The target was a DUF3553 domain-containing protein from Pseudomonadota.

Target sequence: MFTDFVPGVFVRHPGQPDWGIGQVQSAVGSRVTVNFENAGKRTINTIVVDLEQVTEDDTTLPHH

The binder was an antibody Fv, whose heavy (HC) and light (LC) chains are each numbered sequentially. Residues without a chain label belong to the target.

Starting design: VH: EVQLVESGGGLVQPGGSLRLSCAASGFTISDHEMHWVRQAPGKGLEWVAYIFAKFGTSSYADSVKGRFTISADTSKNTAYLQMNSLRAEDTAVYYCARDINGVNAGDGNNYWGQGTLVTVSS VL: DIQMTQSPSSLSASVGDRVTITCRASQSIYIMLAWYQQKPGKAPKLLIYSASTLQSGVPSRFSGSGSGTDFTLTISSLQPEDFATYYCQQDYEAPETFGQGTKVEIK

The site lay mostly on strands. It offered polar side chains at Q23, Q25, N35 and T43, positive charges at R31 and K41, and a small hydrophobic spot at V28. All structures and binding outcomes here were computed, and none was measured. Each mutant was compared with the best design so far, called the parent sequence.

The first mutant was HC E33->K + HC F52->V + HC G102->D. HC E33 had formed a salt bridge with K41 and a hydrogen bond to N35, HC F52 had rested on Q25 and N35, and HC G102 had grazed P7 and Q25. Predicted binding worsened. No reliable pose emerged, though a lysine facing K41 may have turned attraction into repulsion.

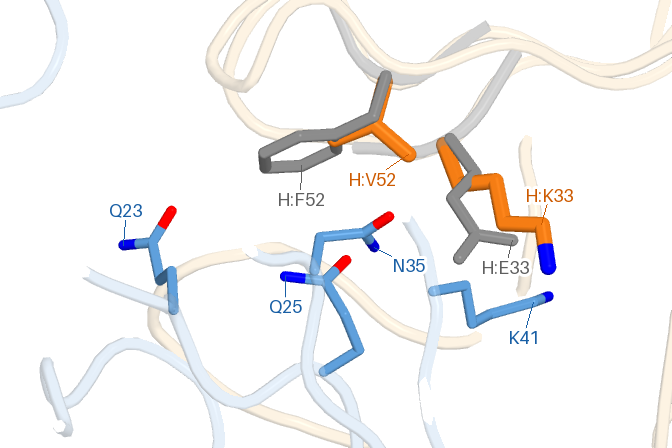
HC E33->K + HC F52->V are overlaid on the parent pose near Q23, Q25, N35 and K41, with old side chains gray, new ones orange and target residues blue. Throughout, dashed lines are the polar contacts of just the one model drawn; the description keeps to bonds found in a majority of the models.

The binder was next altered by HC F52->N + HC F55->L + LC Y30->F. HC F52 had covered Q25 and N35, HC F55 had lain against G22, N35, F36, E37 and P62, and LC Y30 had met R31. The modelled grip loosened. The new contacts could not be established, but removing both phenylalanines plausibly cost packing around N35.

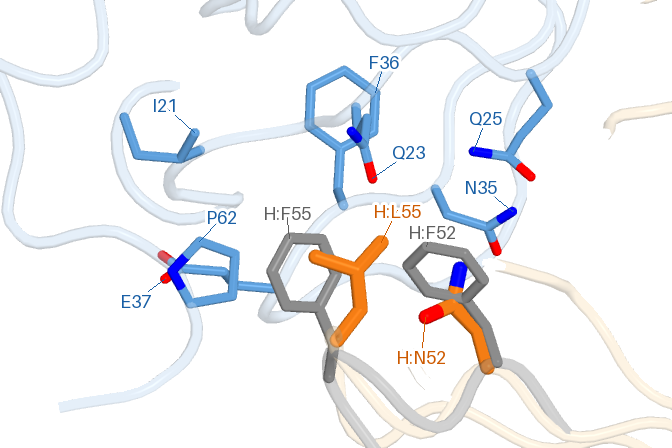
HC F55->L + HC F52->N are overlaid on the parent pose near Q25, N35, F36 and E37.

In HC D31->I + HC F52->Y + LC E96->Y, the outgoing residues had respectively brushed Q25, packed against Q25 and N35, and paired with the charge of K41. The predicted interaction suffered. With no dependable structure, loss of the salt bridge was only one possible cause.

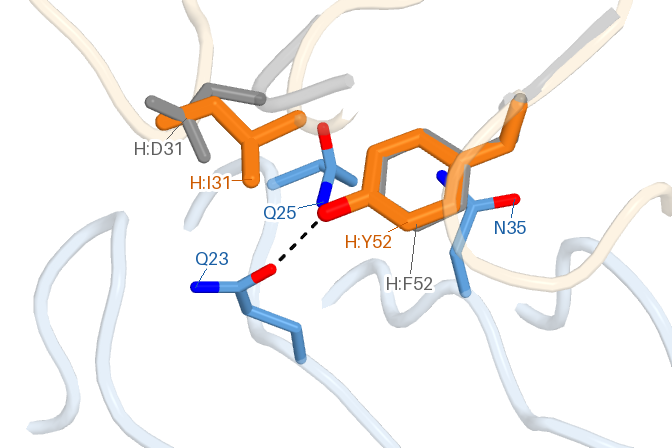
HC F52->Y + HC D31->I are shown with Q23, Q25 and N35.

Another mutant combined HC D31->N + HC E33->N + HC G108->A. HC D31 had skimmed Q25, HC E33 had engaged N35 and K41, and HC G108 had made no lasting contact. The result was predicted to be a tighter binder and became the parent sequence. HC N33 kept the hydrogen bond to N35 without the salt bridge, HC N31 grazed Q23 and Q25, and HC A108 had no steady partner. Elsewhere, HC Y50 settled against K41, HC V103 met V6, and HC N104 made a backbone hydrogen bond with A27. An acid at HC 33 thus appeared dispensable, and the gain may have come from the loops reseating.

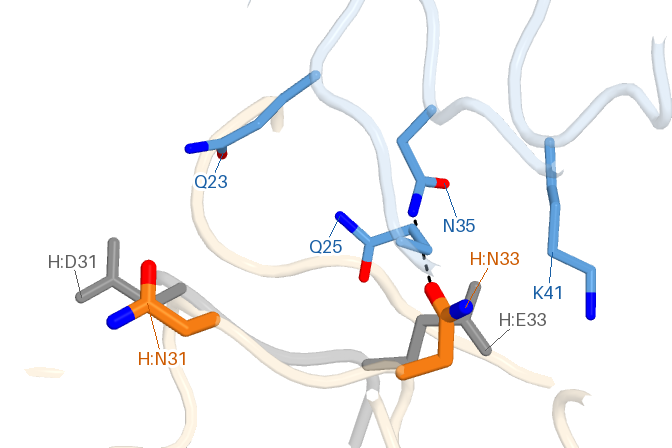
HC E33->N + HC D31->N are shown with Q23, Q25, N35 and K41.

HC F52->L + HC T57->N + HC G102->I replaced the ring over Q25 and N35, a threonine against G40, and a glycine lightly touching P7 and Q25 to A27. With these changes, the target was expected to be held far more weakly. The mutant could not be placed reliably, although leucine may have been a poor substitute for a flat ring.

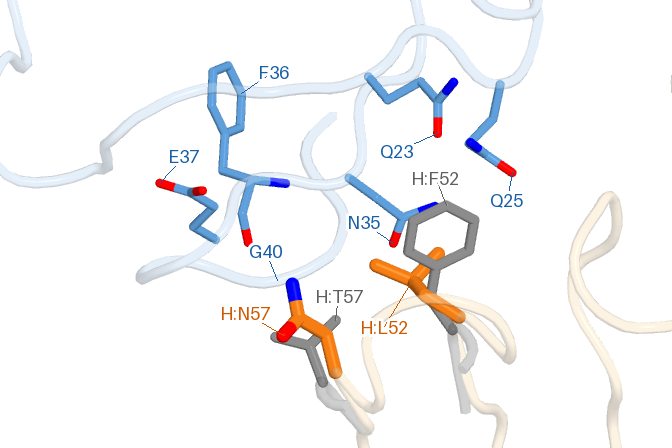
HC T57->N + HC F52->L are overlaid on the parent pose near Q25, N35 and G40.

Binding was evaluated for HC F55->T + LC Y30->W + LC Y92->A. HC F55 had covered G22, Q23 and N35 to E37. LC Y30 had packed against V28, G29 and R31 and bonded to the S30 backbone, while LC Y92 had held T43 through packing and a backbone hydrogen bond. The changes hurt predicted binding badly and left no trustworthy pose. Shrinking aromatic residues on both chains probably removed too much contact surface.

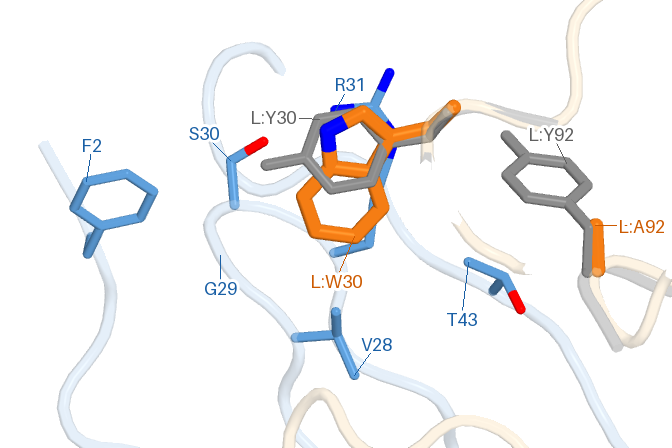
LC Y30->W + LC Y92->A are overlaid on the parent pose near V28, S30, R31 and T43.

HC H32->Y + HC G102->S + LC A94->I involved peripheral residues. HC H32 had grazed Q25, HC G102 had brushed P7 and Q25 to A27, and LC A94 had lacked a steady contact. Computed binding improved, and all three changes were carried forward. LC I94 now packed against K41, while HC S102 kept the same faint contacts and HC Y32 made no stable one. Isoleucine suits the hydrocarbon stem of a lysine, which could explain the gain, but it was not tested alone.

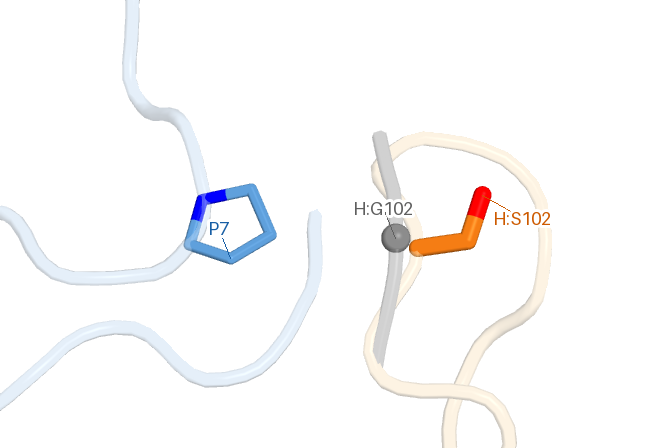
HC G102->S is shown beside P7.

The binder was then altered by HC S102->Y + LC D91->F. The serine had only skirted P7 and Q25 to A27, and the aspartate had just reached T43. The predicted grip tightened, making this the parent sequence. HC Y102 lay against Q25 and hydrogen-bonded to Q25 and N35, whereas LC F91 only grazed K41 and T43. HC D99 gained a salt bridge to K41, LC M32 met V28, and LC Y92 bonded to R31. These gains apparently outweighed the lost packing of HC K54 on Q23 and HC V103 on V6, and a lost bond from HC G106 to S26. Tyrosine offers amides both a flat face and a hydroxyl, though either change could have driven the rearrangement.

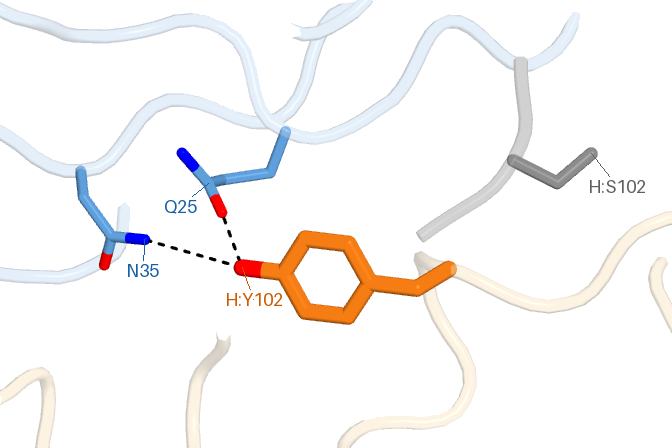
HC S102->Y is shown with Q25 and N35, with the earlier binder overlaid on the new pose.

In HC F52->Y + LC Y30->N + LC M32->L, the phenylalanine had rested on N35, the tyrosine had spanned V28 to R31, and the methionine had touched V28, R31 and T43. The mutant was modelled as a looser binder. HC Y52 added hydrogen bonds to Q23 and Q25, but LC N30 kept only R31, LC L32 lost T43, and LC Y92 let go of R31. The thinner LC contact probably cost more than the new bonds returned.

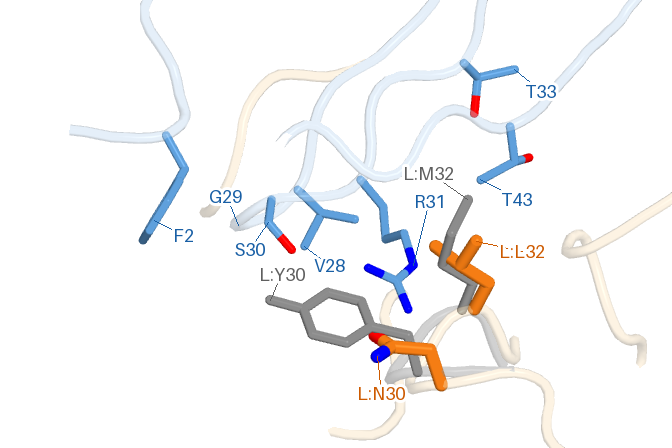
LC M32->L + LC Y30->N are shown with V28, G29, S30, R31 and T43.

HC Y102->D + LC M32->E put acids in place of the tyrosine bonded to Q25 and N35 and the methionine against V28, R31 and T43. The target was predicted to be held much more weakly. LC E32 formed a salt bridge with R31 but left V28, HC D102 made only glancing contacts, and LC Y30 lost its hold on V28 to S30. The added charge pair seemingly could not repay the lost packing and hydrogen bonds.

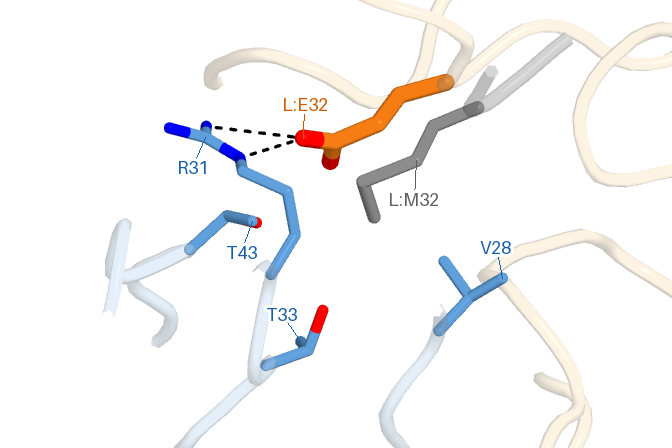
LC M32->E is shown with V28, R31, T33 and T43.

Binding was assessed for HC N31->D + HC F52->M + LC E96->F, at positions that had respectively brushed Q25, packed against N35 and formed a salt bridge with K41. The combination greatly hurt computed binding. No credible pose was found, but K41 had again been deprived of an acidic partner and N35 of a ring, and either might have mattered.

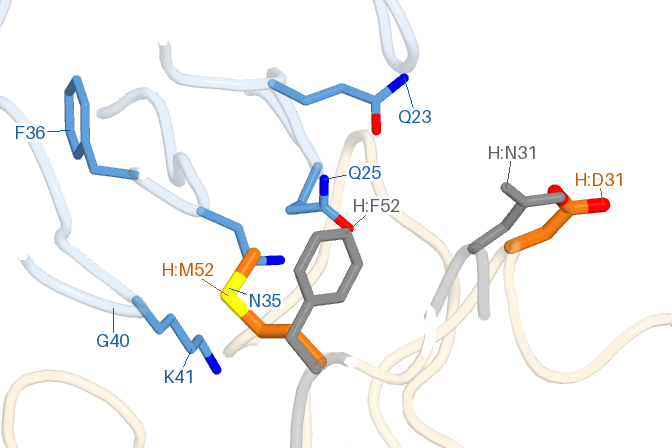
HC F52->M + HC N31->D are overlaid on the parent pose near Q23, Q25, N35 and K41.

HC F52->H + HC T57->R + HC Y102->I changed the ring on N35, the threonine on G40 and the tyrosine bonded to Q25 and N35. Predicted binding worsened sharply, and the geometry was uncertain. Isoleucine cannot reproduce the hydrogen bonds of a tyrosine side chain, and arginine may have been too bulky beside G40.

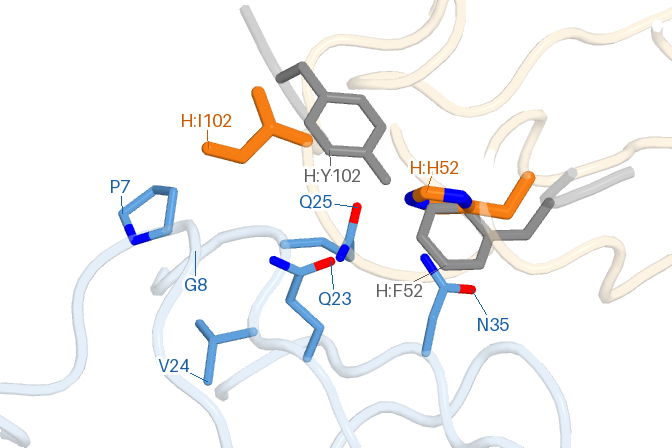
HC Y102->I + HC F52->H are overlaid on the parent pose near P7, Q23, Q25 and N35.

The binder was also altered by HC F55->M + HC Y102->L + LC F91->Y. HC F55 had covered Q23 and N35 to E37, HC Y102 had bonded to Q25 and N35, and LC F91 had skimmed K41 and T43. The modelled grip loosened greatly. No pose was secure, but the result suggested that aliphatic side chains could not stand in for rings on this polar surface.

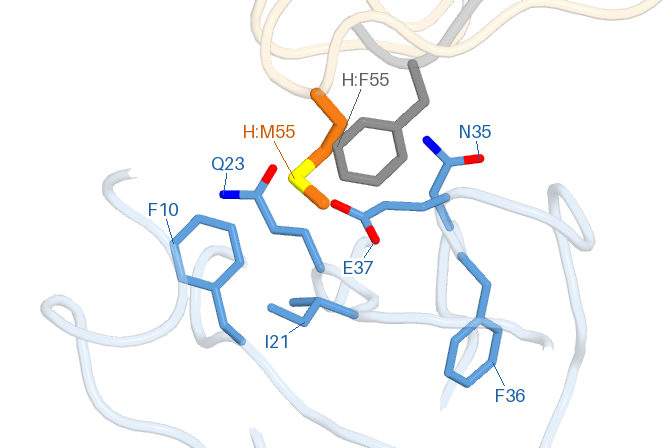
HC F55->M is shown with I21, Q23, N35, F36 and E37.

In HC D99->L + LC Y92->K, the aspartate had paired with K41, and the tyrosine had packed against and bonded to R31 and T43. The predicted interaction suffered severely. The new contacts were unresolved, but both changes made the binder more positive opposite basic target residues, a plausible penalty.

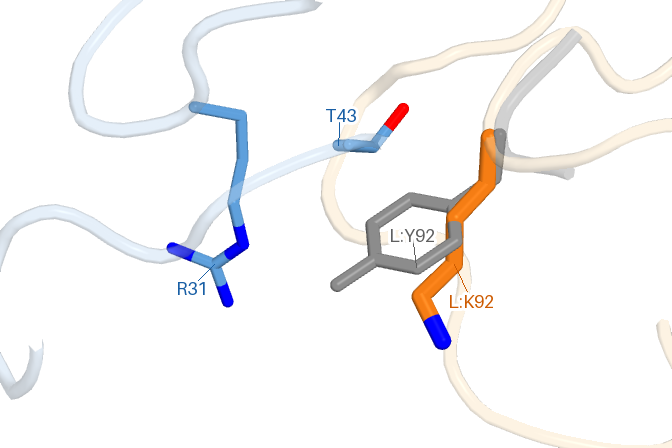
LC Y92->K is overlaid on the parent pose near R31 and T43.

HC F52->M + HC N101->S + HC Y102->D replaced the ring on N35, an asparagine that bonded to S26 and K41 while touching T33, and the tyrosine on Q25 and N35. This was computed to be a far looser binder, with no reliable placement. The shorter side chains at HC 101 and HC 102 may have fallen short of their partners.

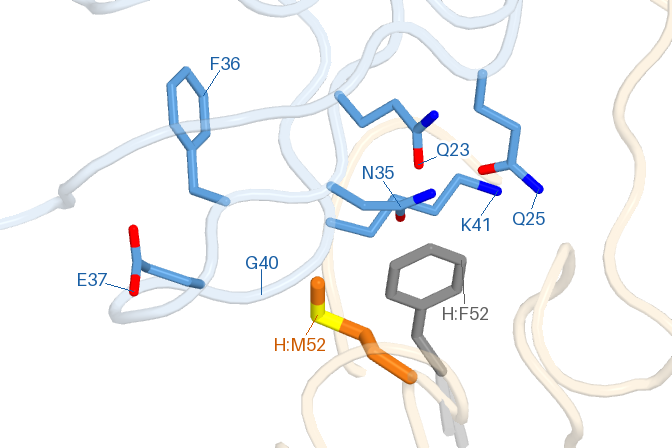
HC F52->M is shown with Q23, Q25, N35 and K41.

HC F52->M + HC N101->S + LC E96->Y changed the same ring on N35 and asparagine on S26, T33 and K41, along with a glutamate paired with K41. The target was expected to be held far more weakly. No convincing structure explained this, though disruption of the polar network around K41 was a reasonable inference.

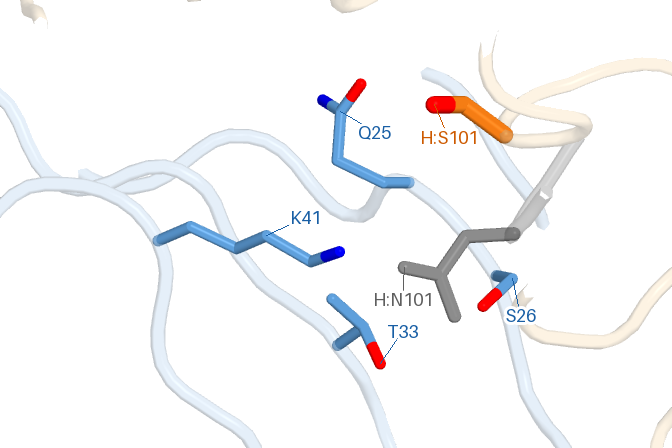
HC N101->S is overlaid on the parent pose near Q25, S26, T33 and K41.

The best design overall carried HC D31->N + HC H32->Y + HC E33->N + HC G102->Y + HC G108->A + LC D91->F + LC A94->I, and was predicted to bind far better than the starting design.

Final design: VH: EVQLVESGGGLVQPGGSLRLSCAASGFTISNYNMHWVRQAPGKGLEWVAYIFAKFGTSSYADSVKGRFTISADTSKNTAYLQMNSLRAEDTAVYYCARDINYVNAGDANNYWGQGTLVTVSS VL: DIQMTQSPSSLSASVGDRVTITCRASQSIYIMLAWYQQKPGKAPKLLIYSASTLQSGVPSRFSGSGSGTDFTLTISSLQPEDFATYYCQQFYEIPETFGQGTKVEIK

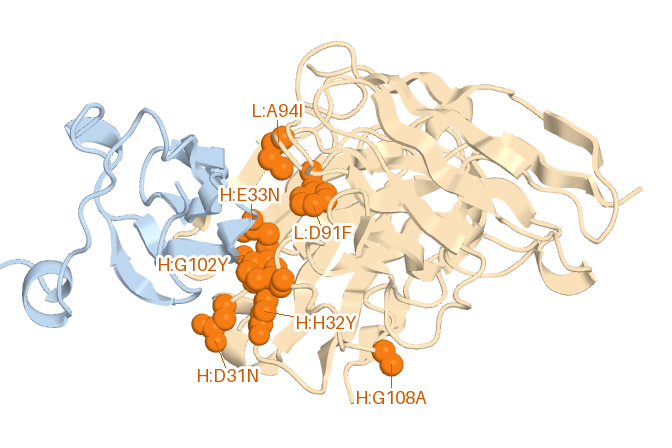
The whole final complex is shown with the target pale blue, the binder pale orange and side chains that differ from the start as orange spheres.

The predictions favored a binder that engaged three neighboring patches. Over Q23, Q25 and N35, they favored rings at HC F52, HC F55 and HC Y102, with hydrogen bonds from that tyrosine, HC N33 and HC K54. Around K41, they favored acids at HC D99 and LC E96, an amide at HC N101, and packing from HC Y50 and LC I94, with the small HC T57 beside G40. Across V28 to R31 and T43, they favored tyrosines at LC Y30 and LC Y92, supported by hydrophobic LC I31 and LC M32.

The predictions disfavored shrinking those rings, removing HC D99 or LC E96, placing lysine near R31 or K41, and trading packing for a salt bridge. Every mutant that replaced HC F52 fared worse, as did every one with aspartate, isoleucine or leucine at HC 102. Because no change was made alone, each of these preferences remains an inference from combinations.